# Fitting a nanobody to a contractile injection system tape measure protein

A surface that mixes hydrocarbon with polar groups poses two problems at once. A binder must cover the nonpolar side chains closely enough to displace water, yet offer a partner to each polar group it buries. The site studied here, on the tape measure protein of a *Photorhabdus temperata* contractile injection system, was such a surface, with leucines and a phenylalanine among glutamines and charged residues.

Target sequence, possibly one domain of the protein: MPKQTPLYQINNAGILVLWPMIPALFNQFGLLDDKIFIHHQAQLSAINFLNYLIWGNEEIQTEQNILNNVLCGLTADEIIQLTPLEPEKELIIDQWLNTIISQLPGWKKLTRNDARQLFLQRPGELLISDQEIKITVQHQPFDVLLTNWPWPLNIAKFPWLDRHLLIDWQNI

Starting nanobody: QVQLVESGGGLVQAGGSLRLSCAASGSISSFNVAGWYRQAPGKQRELVAAIFAGGSLYYADSVKGRFTLSRDNAKNTVYLQMNSLKPEDTAVYYCNVGLSESYWGQGTQVTVSS

Computed backbone of the complex, before any changes:
Amino acid sequence: MPKQTPLYQINNAGILVLWPMIPALFNQFGLLDDKIFIHHQAQLSAINFLNYLIWGNEEIQTEQNILNNVLCGLTADEIIQLTPLEPEKELIIDQWLNTIISQLPGWKKLTRNDARQLFLQRPGELLISDQEIKITVQHQPFDVLLTNWPWPLNIAKFPWLDRHLLIDWQNI
Amino acid sequence: QVQLVESGGGLVQAGGSLRLSCAASGSISSFNVAGWYRQAPGKQRELVAAIFAGGSLYYADSVKGRFTLSRDNAKNTVYLQMNSLKPEDTAVYYCNVGLSESYWGQGTQVTVSS
């Protein structure tokens, strides 16, 4: 085999429950033009915004960026230094998440902290190959809250990525 | 290691009330997630009510207004107050707690006669 297929342990596999809404967040911050990141700095900003979306103001280390790097079109191993967001940007992301929580059938009564802790911070595994990106998401008994979810959870598609993400929620 | 003991089940007439308790034995510093599930014969287990660390409360539509979930952190105990019981509430009720490691109770039977 000419290329190793690395397997990564990740702590935010659950962000993919929101996958169709993520482009709208990036558009709200002007990071995309015609569905493609406008430049490399926009990708770095997107990674920083996803980190805040998932963890809030909790102190999170760079090893938490592996999936976010890939979602934003960078290599999994790239070292990204995150910086604190301005309070205005934090507010926009918090309100965006509040709006989403209020609209989802199983999430209407969740606080932002619970949505983050129960779902966005869900552990999993990331496997990257030339042909596919595969995410395995750790199962929890309260995943019944994802019943009748308004979009597929076994696949994610982003216009700026050349491969679909295949997602296994490990209904075990 | 945590062990959960459910109690408070039994036979009750429709319209009656029961209070289920789920007491943790062993060491739990705090409940991150605590919930009650039920399984009727031939049906899948369903989430009835849950309380999360951030204070969020969930109730299934079929029990809203009739069931109340509460917890007593000093006693490591979660309660489900079930009022206005209906025959369709008949099931084995299970307590589940934890997030990183999840623990299940043995189940307690609730039977509501018409």

All structures and outcomes below were computed, and none rests on a binding measurement. Residues are numbered sequentially along each chain, without an antibody numbering scheme.

In the starting model, the nanobody's CDR2 lay against target residues L110, T111, D114, L118 and L145, while CDR1 and CDR3 met the target's F142. Framework residues Y37 and W104 rested on target P141, and L47 on target V144. A script chose the edits, and each trial was compared with the incumbent, the best design up to that point.

## Trial 1: L99V

L99V shortened a CDR3 leucine that lay against target Q117 and F142 and hydrogen-bonded to target Q140 through its backbone. The variant was expected to be a much weaker binder and was dropped. It had no reliable placement on the target. Valine branches close to the backbone and reaches less far, which may have unsettled the starting loop.

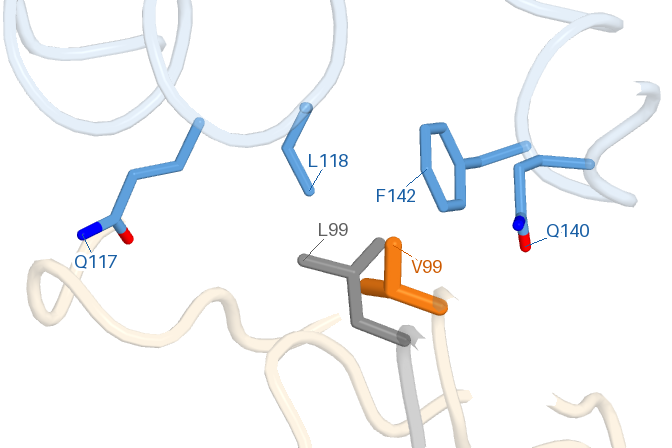
L99V near target Q117, Q140 and F142, with the old side chain in gray, the new one in orange and target residues in blue. Throughout, dashed lines are the polar contacts of just the one model drawn; some don't hold up in repeat predictions, and the text doesn't count them.

## Trial 2: A53K

A53K put lysine in place of a CDR2 alanine that only grazed target D114 and Q117. A weaker binder was expected, so the starting design stayed. Although lysine can pair with aspartate, no dependable pose emerged, and alanine's faint contacts did not explain why.

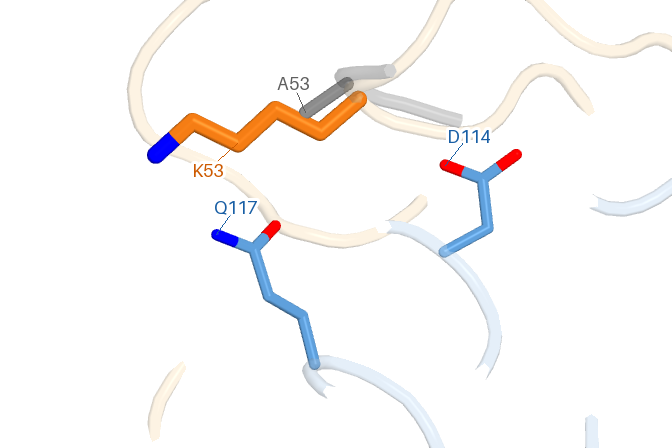
A53K beside target D114 and Q117.

## Trial 3: V33M/L57T

V33M/L57T changed a CDR1 valine resting on target F142 and a CDR2 leucine that brushed target K109. The pair was expected to bind much more weakly and was discarded. The modelled complex became uncertain. Flexible methionine may have fitted the phenylalanine less well than a compact, branched side chain, but the two edits were not separated.

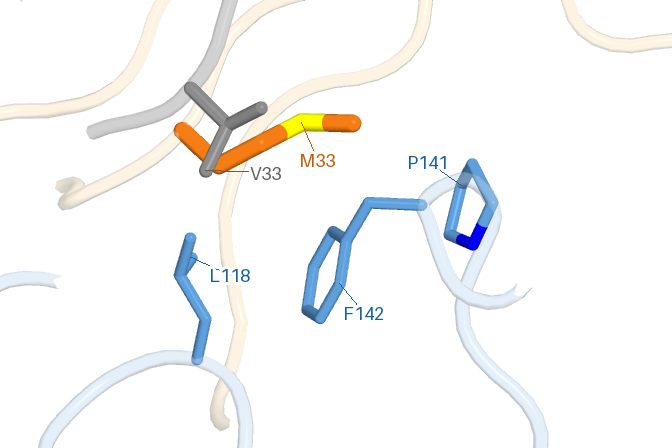
V33M with target L118, P141 and F142.

## Trial 4: N96G

N96G removed a CDR3 side chain that sat against target P141. The result was expected to be a far weaker binder, leaving the incumbent in place. No convincing pose was found. Glycine probably both gave up the proline contact and loosened the base of the loop.

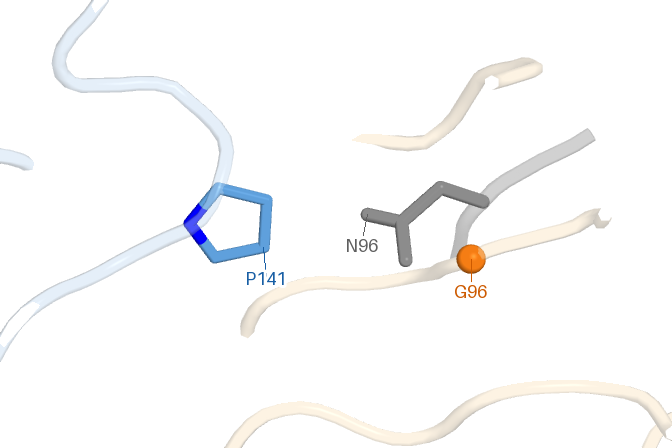
N96G next to target P141.

## Trial 5: S56R

S56R replaced a CDR2 serine that touched target L110 and D114 and hydrogen-bonded to D114 and the target's T111 backbone. Much weaker binding was expected, and the edit was rejected. The variant could not be positioned with confidence. Arginine was plausibly too long for this close polar contact, and its charge may have been unwelcome near target K109.

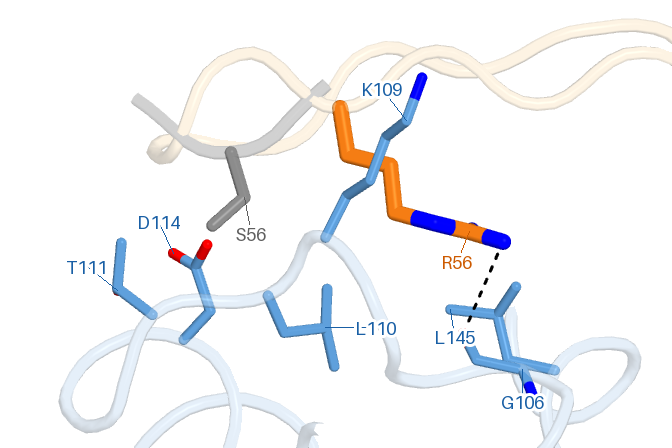
S56R among target K109, L110, T111 and D114.

## Trial 6: F52K

F52K substituted lysine for the CDR2 ring that covered target L110, D114 and L118. This variant was expected to be a much weaker binder and was set aside. Its pose was unresolved. A charged chain was probably a poor substitute for a broad nonpolar face against two leucines, even with an aspartate nearby.

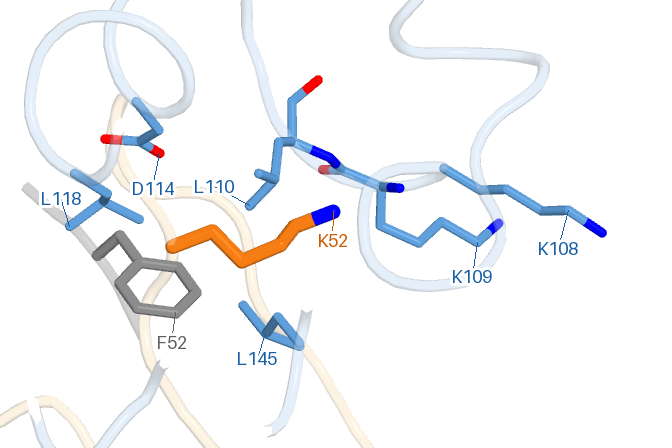
F52K, laid onto the earlier design's pose, near target L110, D114, L118 and L145.

## Trial 7: A53K/G98Y/S100R

A53K/G98Y/S100R combined the CDR2 lysine with edits at two CDR3 positions that had no lasting contact with the target; A53 had only skimmed target D114 and Q117. Expected to be a stronger binder, the variant became the incumbent with all three edits.

The new Y98 lay against target L118, Q140 and F142. K53 remained marginal, and R100 merely brushed target W55, Q121 and P123. The binder's N32 and V33 gained contact with target L118, and its F52 with target L145. In exchange, F52 left target D114, S56 lost a hydrogen bond to that aspartate, and L99 left target Q117. Tyrosine covering nonpolar surface was the likeliest benefit, though no variant isolated it.

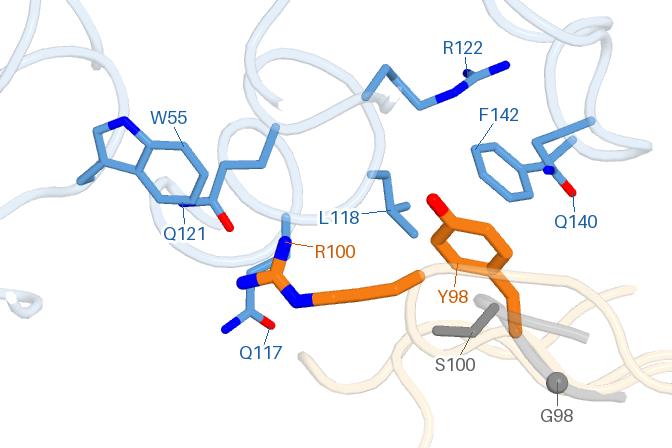
G98Y and S100R with target W55, L118, Q121, Q140 and F142.

## Trial 8: Y98W

Y98W enlarged the ring resting on target L118, Q140 and F142. A much weaker binder was expected, and tyrosine was retained. Tryptophan kept those contacts and added target Q117, so lost contacts could not account for the result. Its shape may have fitted less comfortably.

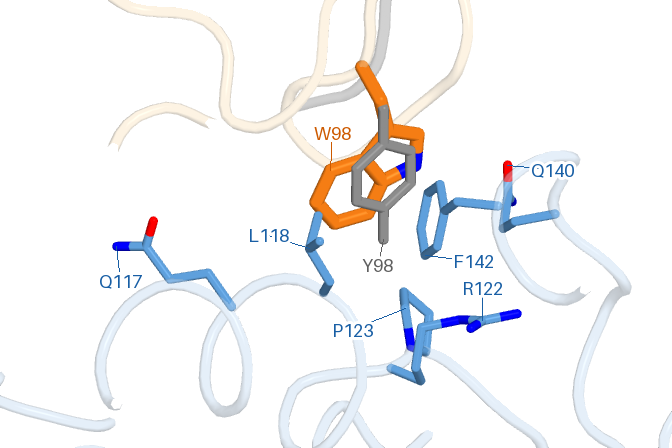
Y98W against target Q117, L118, Q140 and F142.

## Trial 9: G54S

G54S added a side chain to a CDR2 glycine whose backbone hydrogen-bonded to target D114. The variant was expected to be a stronger binder and took over as incumbent. Serine touched target T111 and formed a side-chain hydrogen bond to D114. A small hydroxyl donor suits a carboxylate, and this probably supplied the gain.

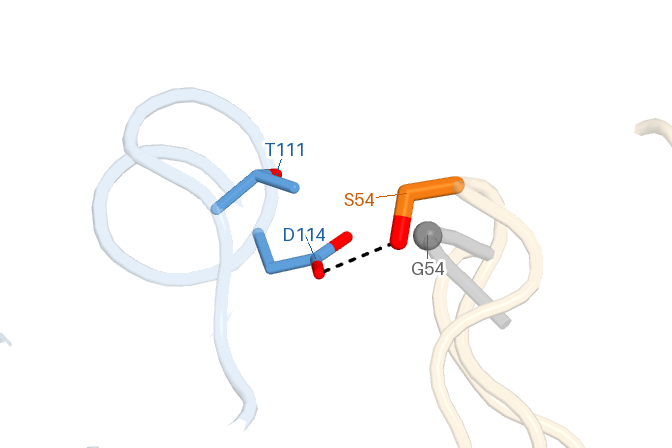
G54S beside target T111 and D114.

## Trial 10: S54L/Y98R

S54L/Y98R replaced both the serine that met target T111 and D114 and the tyrosine on target L118, Q140 and F142. Binding was expected to be far weaker, and neither edit was kept. The model offered no trustworthy pose. Leucine's side chain cannot hydrogen-bond to aspartate, and arginine brought charge toward nonpolar surface; either could have been responsible.

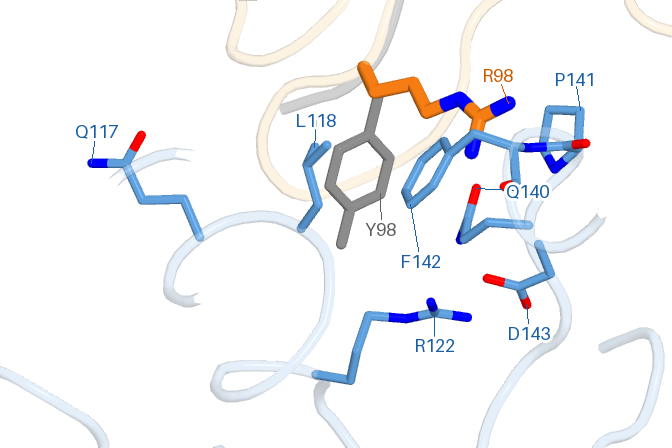
Y98R, laid onto the earlier design's pose, near target L118, R122, Q140 and F142.

## Trial 11: S102Y

S102Y altered a CDR3 serine that hydrogen-bonded to target Q140 and touched target P141. The incumbent held, because the variant was expected to be a much weaker binder. Its placement was doubtful. Tyrosine also carries a hydroxyl, but probably held it too far out and crowded the site.

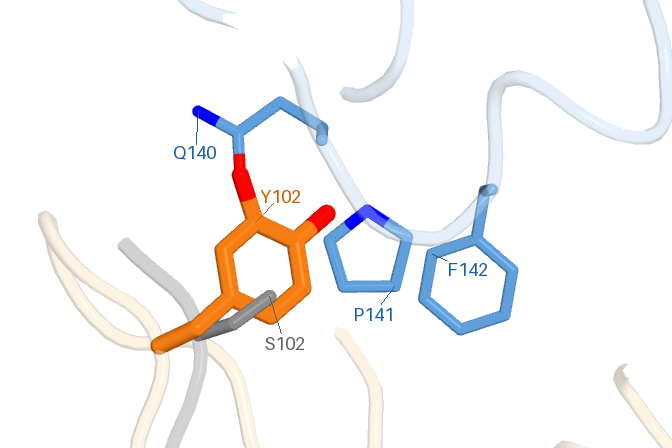
S102Y with target Q140, P141 and F142.

## Trial 12: S54P/S102A

S54P/S102A removed two hydroxyls, one bonded to target D114 and the other to target Q140. The double edit was expected to give a much weaker binder and went no further. No clear binding arrangement emerged. Loss of either hydrogen bond could have mattered, as could proline's constraint on the CDR2 backbone.

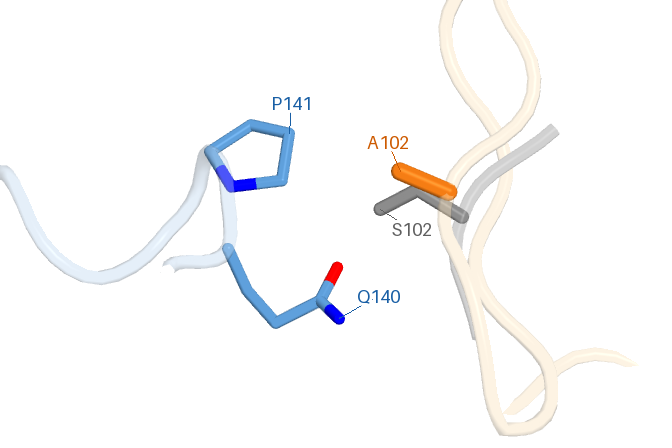
S102A next to target Q140 and P141.

## Trial 13: N32Y

N32Y changed a CDR1 asparagine that hydrogen-bonded to target Q117 and lay against both Q117 and target L118. A stronger binder was expected, and the edit was carried forward. Y32 rested on Q117 without the hydrogen bond, while both it and the binder's Y98 lacked contact with L118. These losses did not explain the improvement, though a broad ring may have covered the glutamine more effectively.

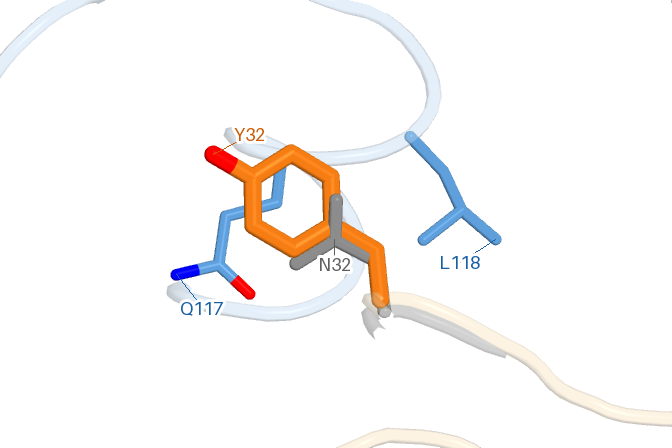
N32Y near target Q117 and L118.

## Trial 14: V33P

V33P introduced proline where valine touched target L118 and F142. The variant was expected to bind far more weakly, so valine stayed. Proline kept both contacts, but the binder's Y32 traded its packing on target Q117 for a backbone hydrogen bond, and its Y37 lost a hydrogen bond to the target's F142 backbone. The rigid ring seemingly disturbed the surrounding interface.

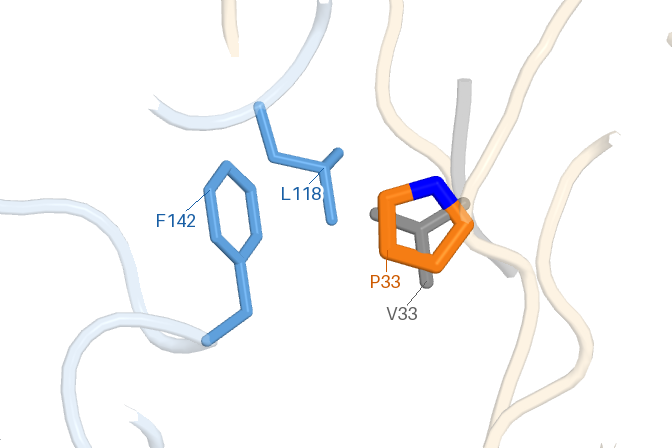
V33P against target L118 and F142.

## Trial 15: Y98L

Y98L exchanged the tyrosine, by then touching target Q140 and F142, for an aliphatic side chain. It was expected to yield a much weaker binder and was not adopted. Leucine reached the same two residues, so the contacts alone gave no explanation. Together with the tryptophan result, this suggested a need for tyrosine's particular shape or hydroxyl, beyond hydrophobicity.

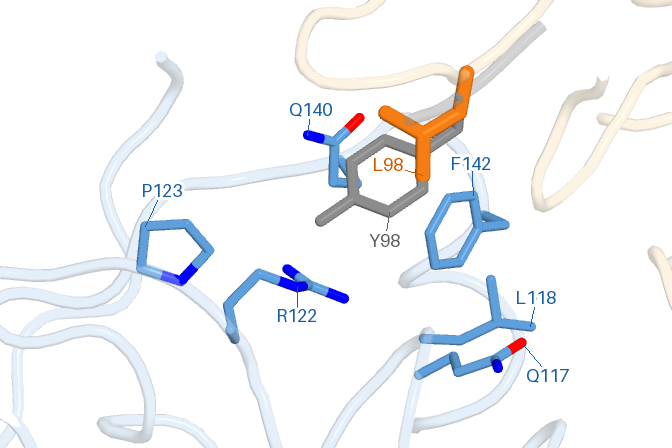
Y98L with target L118, Q140 and F142.

## Trial 16: S56N/L99S

S56N/L99S changed a serine now hydrogen-bonded to the target's K109 backbone and a leucine that no longer made a persistent target contact. Binding was expected to be about the same, and the incumbent remained. N56 preserved the hydrogen bond, S99 stayed clear of the target, and the binder's Y98 regained target L118. Position 99, sensitive in the starting design, had apparently become more permissive once it left the interface.

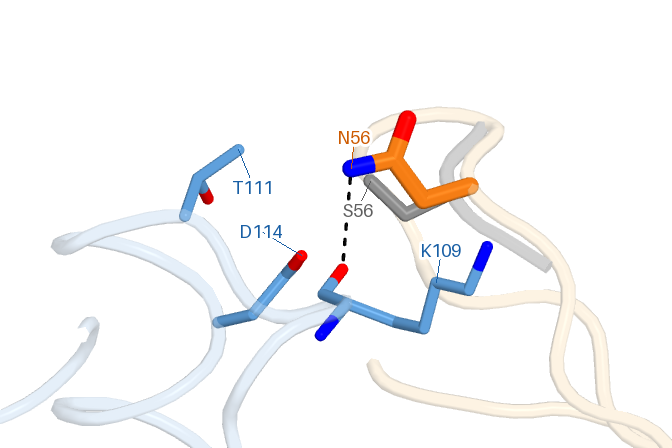
S56N beside target K109, T111 and D114.

## Trial 17: V33I/S56N

V33I/S56N lengthened the valine on target L118 and F142 and again replaced the serine bonded to the target's K109 backbone. The combination was expected to be a stronger binder, and both edits entered the incumbent. Each new residue kept its predecessor's contacts, while the binder's F52 gained target K109 and its Y98 regained target L118. Isoleucine may have filled the space better while retaining valine's branching. The neutral result of trial 16 pointed toward that edit, but V33I was never tried alone.

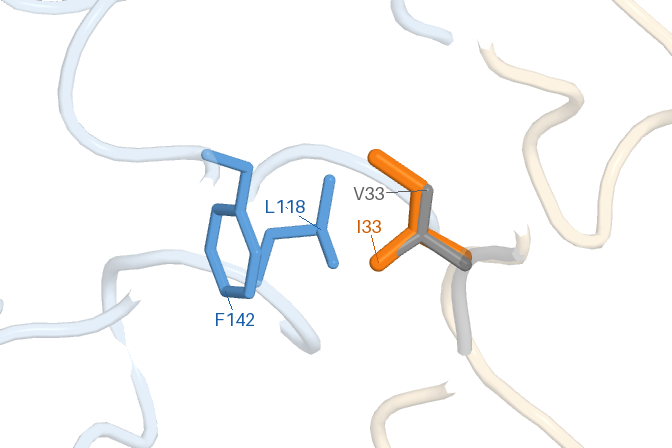
V33I against target L118 and F142.

## Trial 18: K53R

K53R swapped one positive side chain for another at the position grazing target D114 and Q117. The variant was expected to be an equivalent binder, and lysine was kept. Arginine touched the same residues just as lightly, suggesting that neither formed an important salt bridge.

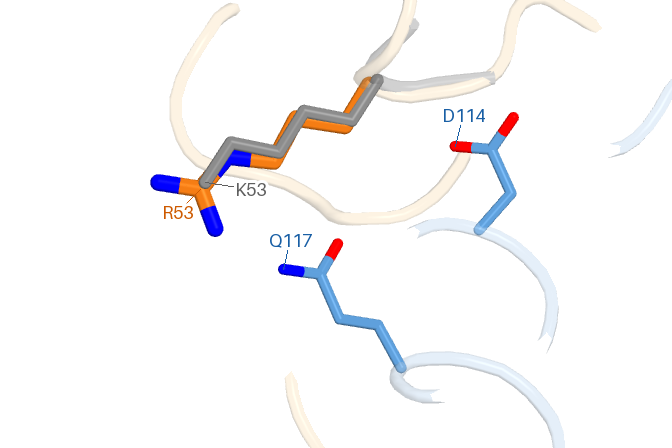
K53R near target D114 and Q117.

## What the target wants from a binder

The best design came from trial 17 and carried N32Y/V33I/A53K/G54S/S56N/G98Y/S100R. It was expected to be a much stronger binder than the starting nanobody, and its interface was modelled with confidence.

Final sequence: QVQLVESGGGLVQAGGSLRLSCAASGSISSFYIAGWYRQAPGKQRELVAAIFKSGNLYYADSVKGRFTLSRDNAKNTVYLQMNSLKPEDTAVYYCNVYLRESYWGQGTQVTVSS

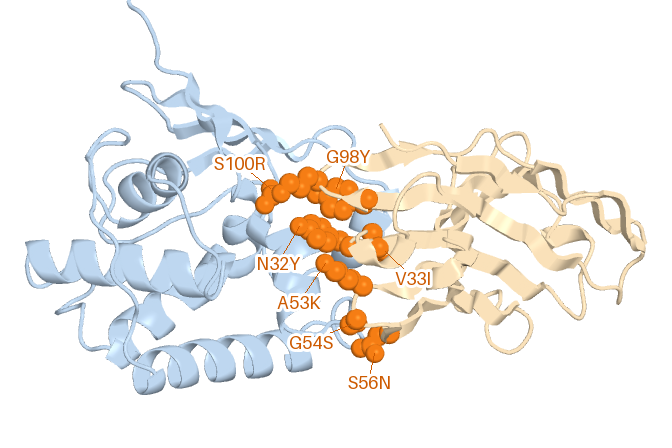
The final complex, with the target in pale blue, the binder in pale orange and side chains that differ from the start as orange spheres.

The predictions favored close nonpolar cover over target L118 and F142, supplied by a branched aliphatic residue at binder position 33 and tyrosine at 98. The binder's F52 extended that cover across target L110, L118 and L145, and tyrosine at 32 suited target Q117. Binder Y37, L47, Y58 and W104 completed the contact around target P141, V144 and L145, although none was varied.

At the polar contacts, the predictions favored small, neutral hydrogen-bonding side chains: serine at binder position 54 for target D114, serine at 102 for target Q140, and asparagine or serine at 56 for the target's K109 backbone. Position 53 accepted lysine or arginine in the later designs.

The edits to avoid, on these predictions, were lysine at binder position 52, arginine at 56, proline at 33, glycine at 96, tyrosine at 102, and tryptophan or leucine at 98. Touching the same target residues was not enough: the favored side chains appeared to match the site in size and shape as well as polarity.